# Design review: a minibinder for a DUF3037 domain-containing protein

Target, a DUF3037 domain-containing protein: MPARCSFDYAIVRVVPRVEREEFVNAGVILFCLAQDFLAARVELDRERVRALFPGVDLPLVEEHLAALSRVAAGGEGSGPIGGLSLRERFHWLVAPRSTVIQVGPVHSGVCEVPAQALEKLLDRMVRTAPDPRR

Starting binder: REFPEEEIVRRVRFKDKKGNDVEIAARRVKLKGKEYLEIYVKAVSKRGYEASANAVVPDEKQFDEAVEAYKNSKPFKSADGIPIMFAFDDQ

Folding the sequences together gives this model.
Amino acid sequence: MPARCSFDYAIVRVVPRVEREEFVNAGVILFCLAQDFLAARVELDRERVRALFPGVDLPLVEEHLAALSRVAAGGEGSGPIGGLSLRERFHWLVAPRSTVIQVGPVHSGVCEVPAQALEKLLDRMVRTAPDPRR
Amino acid sequence: REFPEEEIVRRVRFKDKKGNDVEIAARRVKLKGKEYLEIYVKAVSKRGYEASANAVVPDEKQFDEAVEAYKNSKPFKSADGIPIMFAFDDQ
């Protein structure tokens, strides 16, 4: 049986107008030291973000979200942070920001397979069923 | 995150095109043996709401490019590609 490991994660938020503090969840960053796992997966619901602010520059937001995934993966082309250890990259990625792209608090959990834990978090926290109109 | 005052090697303050007060401070950091500038960018809107973030740029030339971008209310793409975007805009 695969060993269970602890992981840390944070939710990525898009805040189209910072002073209003309204946001849409748009990704998950997950780190598991025991299995040398770090990934940031982003999924932007353009319709929900436009509902908060129709004037948002969605292509620019998506480009910025994609950079989180590149830094988490590391390797060639991921910039100077992407060359650091997994723990250092995680700490940079989840550092508090109060800009259009923010990260929520860090939480912990236990899993056998971090990639599956990440997928489950995406399903629960980022991919929500459309709210029926009433 | 703000830096200790004694670590700051560059600091610039200005008002951008939308009337926000912007401060950019830099300190030297070494990442894998190579020197970079870590920058802290803080914007305060006309109504007093704050936003801030940190980024890494390779040198003072890119620091100057960041200053010019923010003076013009334009986004800046750091060396790691993670941007600092402010959107206070009710103007």

Every structure and outcome here comes from prediction, and none has been measured.

## Trial 1: Met85→Trp/Ala87→Glu

Binder Met85, in a loop, lies against target Leu60, Val61, His64 and Val100, while binder Ala87 shares a backbone hydrogen bond with target Val18. The predicted interface is more stable after these mutations, and both enter the working design.

Trp85 keeps methionine's contacts, including a backbone bond to target Val100. Glu87 keeps its backbone bond and also reaches Val100. A broad indole ring plausibly suits this largely hydrophobic patch, though either mutation could supply the gain.

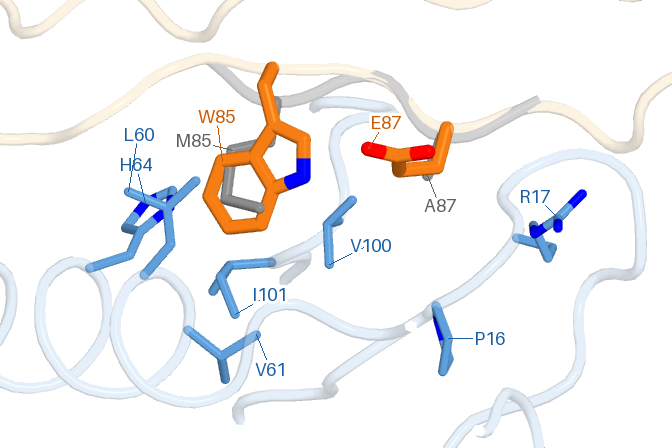
Met85→Trp/Ala87→Glu near target Leu60, Val61, His64 and Val100, with old side chains gray, new ones orange and target residues blue. These views use one predicted model apiece and draw its polar contacts as dashes; some don't hold up in repeat predictions, and the text doesn't count them.

## Trial 2: Pro75→Val

Binder Pro75, in a loop, rests on target Leu60. According to the prediction, the variant binds worse than the working design, so proline stays.

Valine still meets Leu60, but binder Asp80 loses target Gly79 and Pro80. A branched side chain may fit this loop poorly and shift its neighbors.

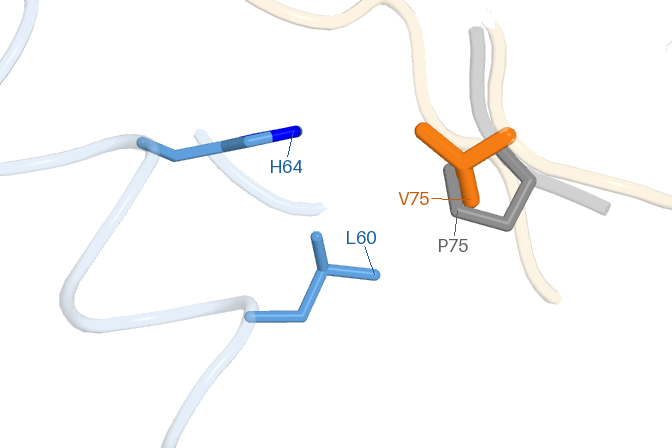
Pro75→Val beside target Leu60 and His64.

## Trial 3: Val56→Ala/Phe88→Leu

Binder Val56, on a strand, contacts target Trp92, and binder Phe88, in a loop, contacts target Glu19. The computed verdict is strongly detrimental, and neither mutation is kept.

Ala56 touches target Ile81 instead of Trp92, and Leu88 moves to target Val18. Both side chains shrink, so reduced hydrophobic burial is a likely cost.

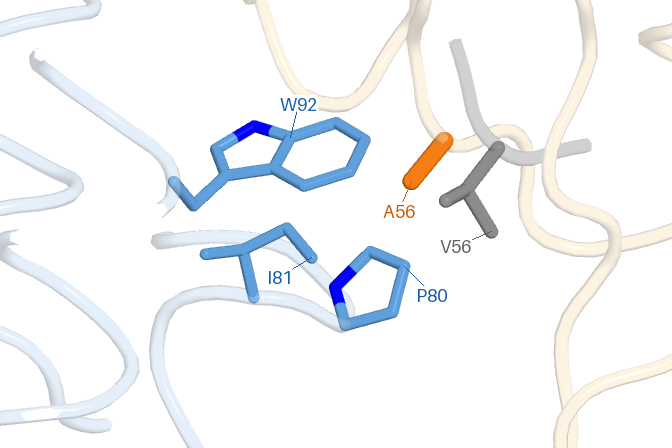
Val56→Ala with target Pro80, Ile81 and Trp92.

## Trial 4: Lys32→Phe/Tyr36→Trp

Binder Lys32, in a loop, touches target Gly83, and binder Tyr36, on a strand, sits against target Pro80. Compared with the working design, the computed outcome is sharply negative for binding, and the pair is dropped.

Both new rings keep the old partners, and binder Asp80 loses target Gly79. These small differences do not explain so large a decline.

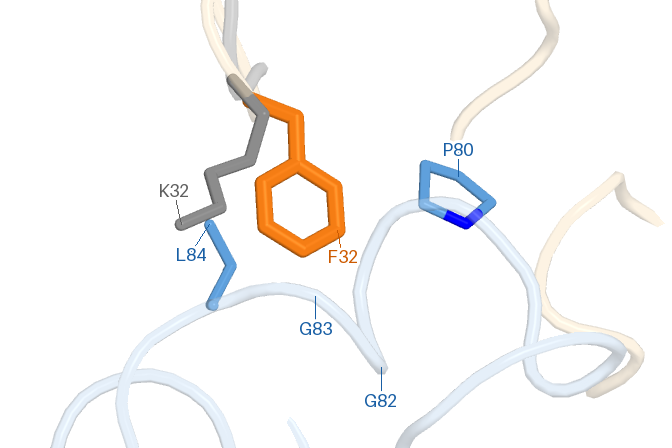
Lys32→Phe with target Pro80, Gly82, Gly83 and Leu84.

## Trial 5: Asn54→Trp/Pro75→Val

Binder Asn54, on a strand, only grazes target Trp92, while binder Pro75 rests on target Leu60. The modelled interface becomes much less stable, so the working design stands.

Trp54 lies against target Arg97, and Val75 keeps Leu60. Valine was already unfavorable alone, but the steeper fall suggests that tryptophan adds a cost despite its new contact.

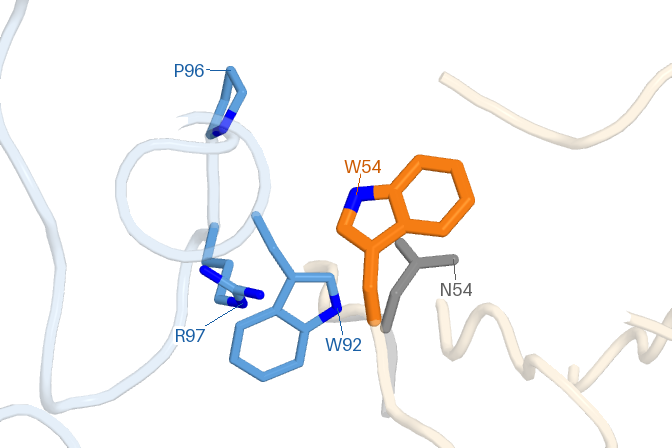
Asn54→Trp near target Trp92, Pro96 and Arg97.

## Trial 6: Pro75→Tyr/Ala79→Phe/Ile82→Tyr

Binder Pro75 touches target Leu60, binder Ala79 touches target Pro80, and binder Ile82, on a strand, meets target His64 and Ala67. This variant is predicted to bind far worse and is set aside.

Tyr75 adds target His64, but Phe79 hardly reaches Pro80. Tyr82 shifts to target Leu68 and Arg97 and hydrogen-bonds to the backbone of target Ile101. Binder Asp80 loses its bond to the backbone of target Ile81. Together, the rings may be too bulky for this stretch to seat properly.

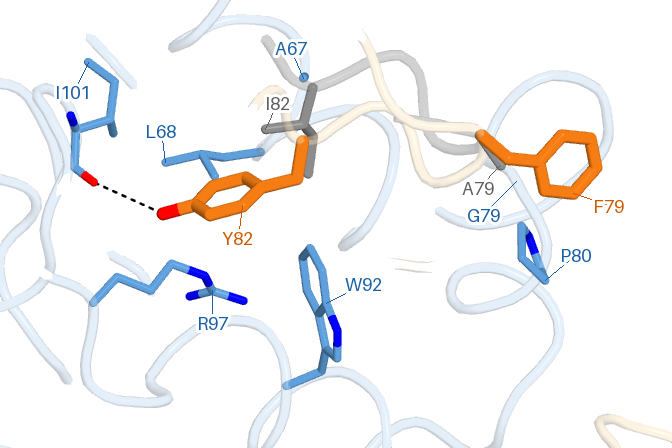
Ile82→Tyr and Ala79→Phe among target Ala67, Leu68, Pro80, Arg97 and Ile101.

## Trial 7: Ala53→Thr/Ser73→Gly/Pro75→Ala

Binder Ala53, on a strand, only brushes target Arg97 and Thr99. Binder Ser73, in a loop, has no lasting target contact, and Pro75 rests on target Leu60. The computed verdict is beneficial, and all three mutations join the working design.

Thr53 hydrogen-bonds to Arg97 and fits against both Arg97 and Thr99. Gly73 remains out of contact, and Ala75 keeps Leu60. Threonine suits strands and offers a hydroxyl to this polar target loop, making it a plausible contributor, although the binder's loop mutations may matter too.

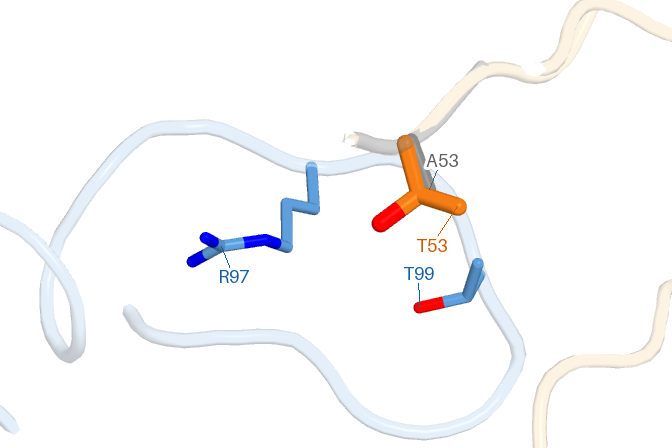
Ala53→Thr beside target Arg97 and Thr99.

## Trial 8: Glu50→Arg/Gly81→Lys/Phe88→Leu

Binder Glu50 skims target Ser98, binder Gly81 skims target Glu63, Ala67 and Arg70, and binder Phe88 contacts target Glu19. The computed effect on binding is negative, and none is retained.

Arg50 finds no steady partner, Leu88 again moves to target Val18, and binder Thr53 loses its bond to target Arg97. Lys81 brings a positive charge near Arg70 with little packing in return, which may add to the loss.

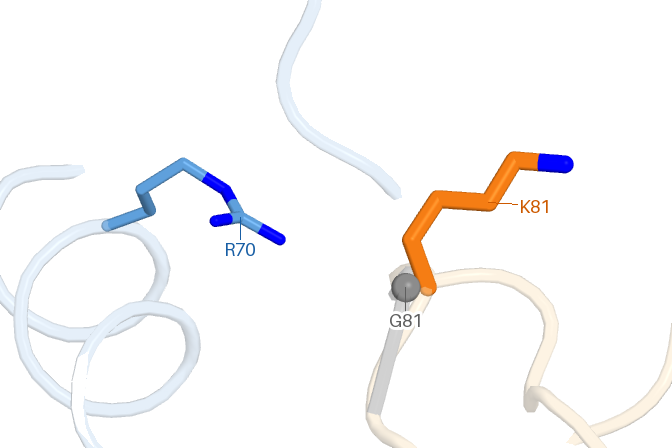
Gly81→Lys near target Arg70.

## Trial 9: Ser52→Asp/Trp85→Ala

The backbone of binder Ser52 hydrogen-bonds to both the backbone and side chain of target Ser98. Binder Trp85 covers target Leu60, Val61, His64 and Val100. The predicted interface is far less stable, and both mutations are discarded.

Asp52 keeps only the backbone-to-backbone bond, and Ala85 scarcely reaches the target. Uncovering the hydrophobic patch is a likely cause, though the aspartate may share responsibility.

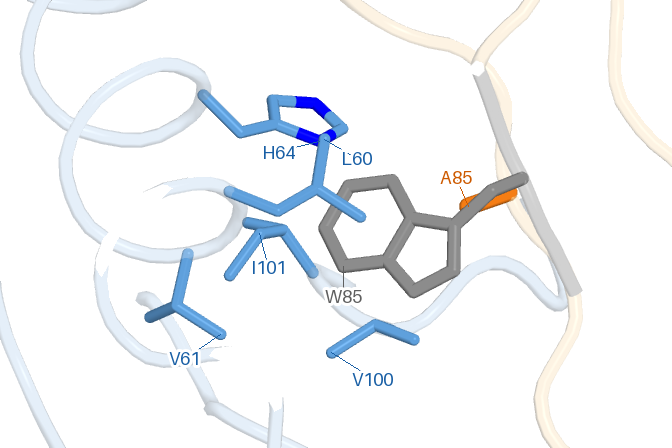
Trp85→Ala with target Leu60, Val61, His64, Val100 and Ile101.

## Trial 10: Pro58→Tyr

Binder Pro58, in a loop, makes no steady contact with the target. The variant is predicted to bind better and becomes the working design.

Tyr58 only grazes target Pro80. Elsewhere, binder Ala51 gains target Thr99 and binder Phe88 gains target Val18, while binder Trp85 loses target His64. With so little direct contact, the benefit may come from a small adjustment of the binder's backbone or orientation.

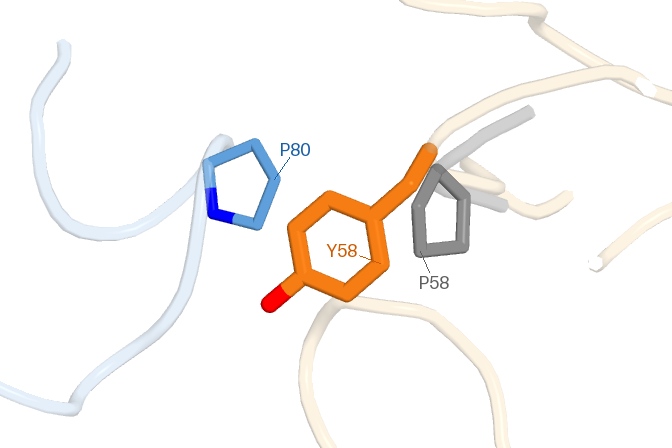
Pro58→Tyr near target Pro80.

## Trial 11: Lys32→Ala/Ala55→Leu

Binder Lys32 now lies along target Gly83 and Leu84, and binder Ala55, on a strand, brushes target Trp92. The prediction judges the pair detrimental, so it is not carried forward.

Ala32 hardly reaches either partner, Leu55 makes no steady contact, and binder Leu31 loses target Pro80. Lysine's long chain may provide packing that alanine cannot, with leucine adding nothing to compensate.

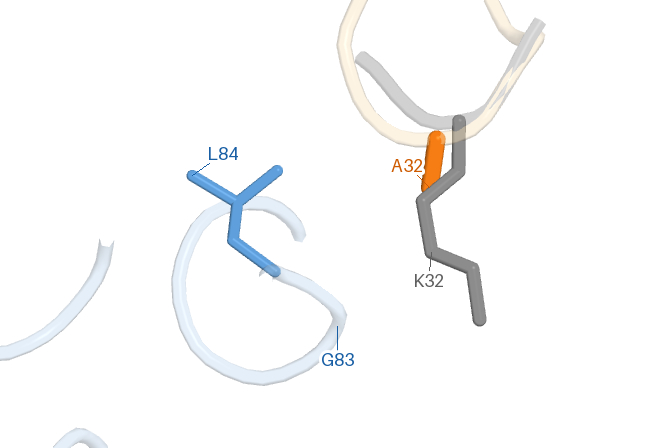
Lys32→Ala beside target Gly83 and Leu84.

## Trial 12: Asn20→Tyr/Trp85→Tyr

Binder Asn20, on a strand, has no steady target partner, while binder Trp85 covers target Leu60, Val61 and Val100. Against the working design, computed binding declines, and neither mutation stays.

Tyr20 also remains out of contact. Tyr85 keeps Leu60 and Val100 but loses Val61, suggesting that its smaller, more polar ring fills the patch less well. An indirect effect from position 20 remains possible.

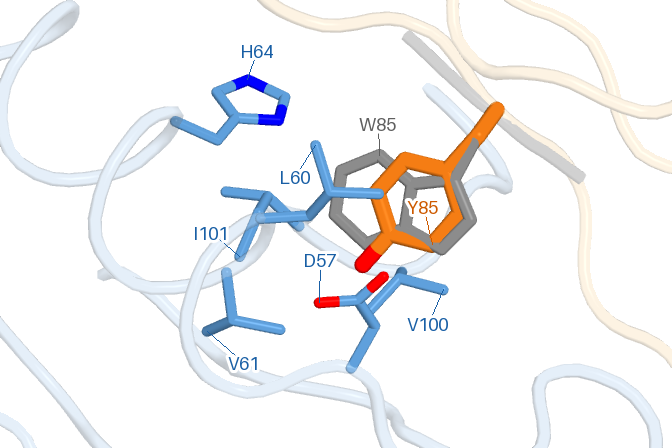
Trp85→Tyr with target Leu60, Val61, His64 and Val100.

## Trial 13: Ala55→Pro

Binder Ala55 lightly touches target Trp92 from the strand that carries Ser52 and Thr53. The modelled interface is much less stable with proline, so alanine remains.

Pro55 has no steady target contact, and binder Thr53 loses both its hydrogen bond and its packing with target Arg97. Proline lacks a backbone NH and probably distorts the strand. A new salt bridge from binder Asp89 to target Arg20 does not make up the loss.

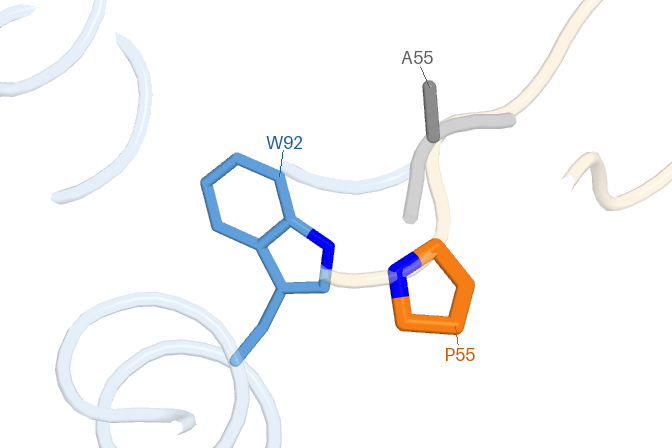
Ala55→Pro near target Trp92.

## Trial 14: Tyr36→Met/Ala79→Met

Binder Tyr36 and Ala79 both sit against target Pro80. The prediction has this variant binding far worse, and the working design is unchanged.

Both methionines still touch Pro80, but binder Leu31 loses target Leu84 and binder Thr53 loses its bond to target Arg97. Flexible chains may cradle the proline less precisely than a ring and a methyl group, letting the binder shift.

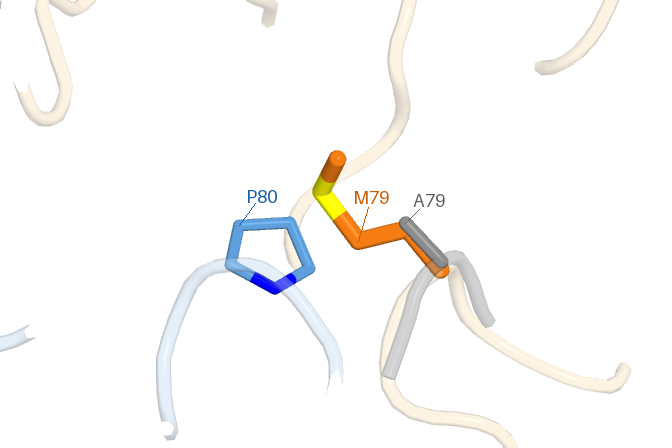
Ala79→Met beside target Pro80.

## Trial 15: Glu50→Thr/Ile82→Leu/Phe88→His

Binder Glu50 skims target Ser98, binder Ile82 meets target His64 and Ala67, and binder Phe88 rests on target Val18. The computed verdict is heavily detrimental, and all three are dropped.

Thr50 has no steady contact. Leu82 keeps Ala67 but trades His64 for target Leu68 and Val71, while His88 leaves Val18 and only brushes target Glu19. Altered branching at 82 and a more polar ring at 88 could each loosen the fit.

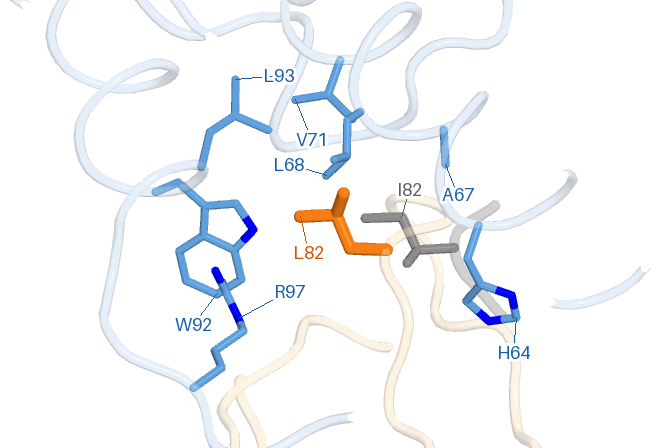
Ile82→Leu among target His64, Ala67, Leu68, Val71 and Trp92.

## Trial 16: Ser52→Tyr/Thr53→Ala/Trp85→Met

Binder Ser52 hydrogen-bonds to target Ser98, binder Thr53 engages target Arg97 and Thr99, and binder Trp85 covers target Leu60, Val61 and Val100. The computed outcome is strongly negative for binding, so the working design holds.

Tyr52 gains packing along target Pro96 to Ser98 but keeps only the backbone-to-backbone bond. Ala53 gives up the Arg97 bond, and Met85 misses Val61. The two reversions plausibly undo earlier gains, though tyrosine's share is unknown.

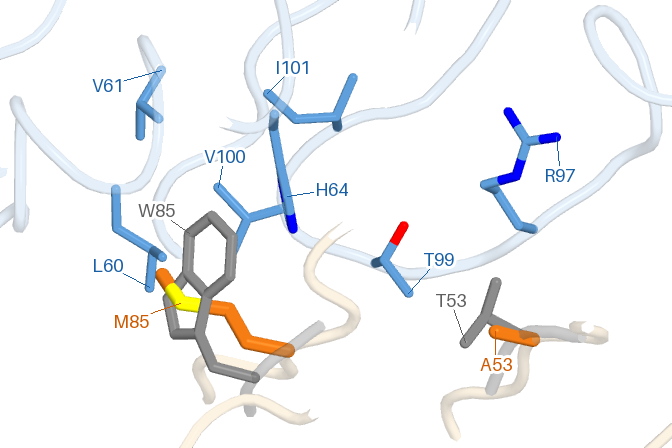
Trp85→Met and Thr53→Ala with target Leu60, Val61, Arg97, Thr99 and Val100.

## Trial 17: Tyr36→Glu/Glu87→Asp/Asp90→Arg

Binder Tyr36 sits against target Pro80, binder Glu87 now contacts target Phe53, and binder Asp90 grazes target Glu19. The predicted interface is less stable, and these mutations are left out.

Glu36 still touches Pro80, but a carboxylate is probably a poorer partner than an aromatic ring. The shorter Asp87 hardly reaches Phe53, and Arg90 forms no steady contact with Glu19 despite their opposite charges.

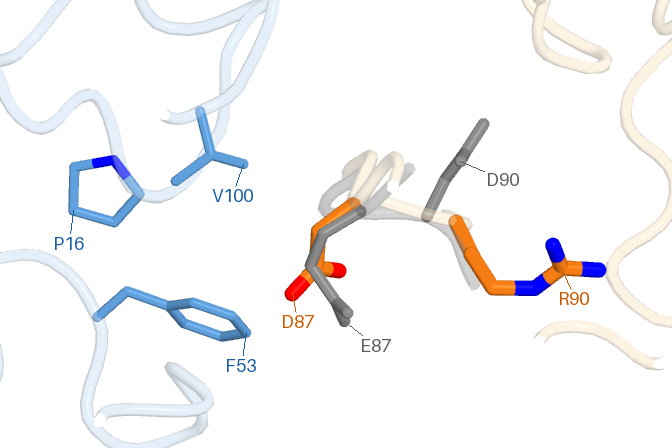
Glu87→Asp and Asp90→Arg, with target Pro16, Phe53 and Val100.

## The final design

The best design is the one from trial 10, carrying Ala53→Thr/Pro58→Tyr/Ser73→Gly/Pro75→Ala/Met85→Trp/Ala87→Glu. It is predicted to bind far better than the starting binder, and its interface is modelled with confidence.

Final binder: REFPEEEIVRRVRFKDKKGNDVEIAARRVKLKGKEYLEIYVKAVSKRGYEASTNAVVYDEKQFDEAVEAYKNGKAFKSADGIPIWFEFDDQ

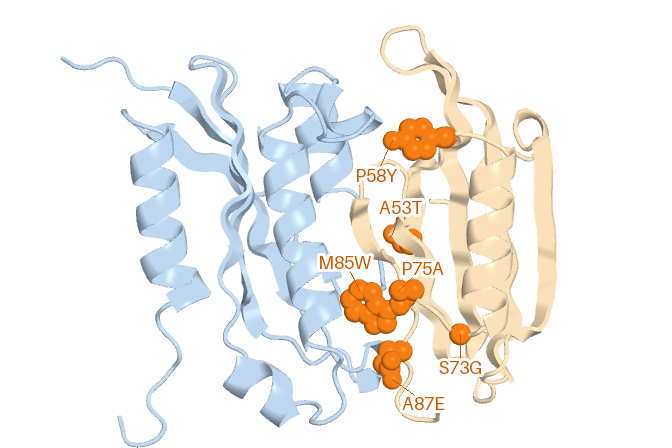
The final complex, with the target pale blue, the binder pale orange and side chains that differ from the start as orange spheres.

## What this target wants

The predictions favor a large hydrophobic side chain at binder position 85, with tryptophan the best tried, over target Leu60, Val61 and Val100. They also favor an intact strand along target Arg97 to Thr99, with binder Ser52 supplying backbone bonds and Thr53 a small polar side chain.

Around target Pro80, the favored binder residues are aromatic Tyr36, small Ala79 and hydrophobic Leu31 and Val56, with Lys32 reaching target Gly83 and Leu84. Binder Ile82 suits target His64 and Ala67, Phe88 suits Val18, and Glu87 is long enough to reach Phe53. Most of these preferences come from combined mutations and remain inferences.

Single mutations give the firmest guidance: the predictions favor tyrosine over proline at binder position 58 and disfavor proline at 55 and valine at 75. More tentatively, they argue against added bulk at 54, 75, 79 and 82, and against shrinking 32, 56, 85 or 88. New contacts alone are a poor guide, since several variants gain them while predicted binding falls.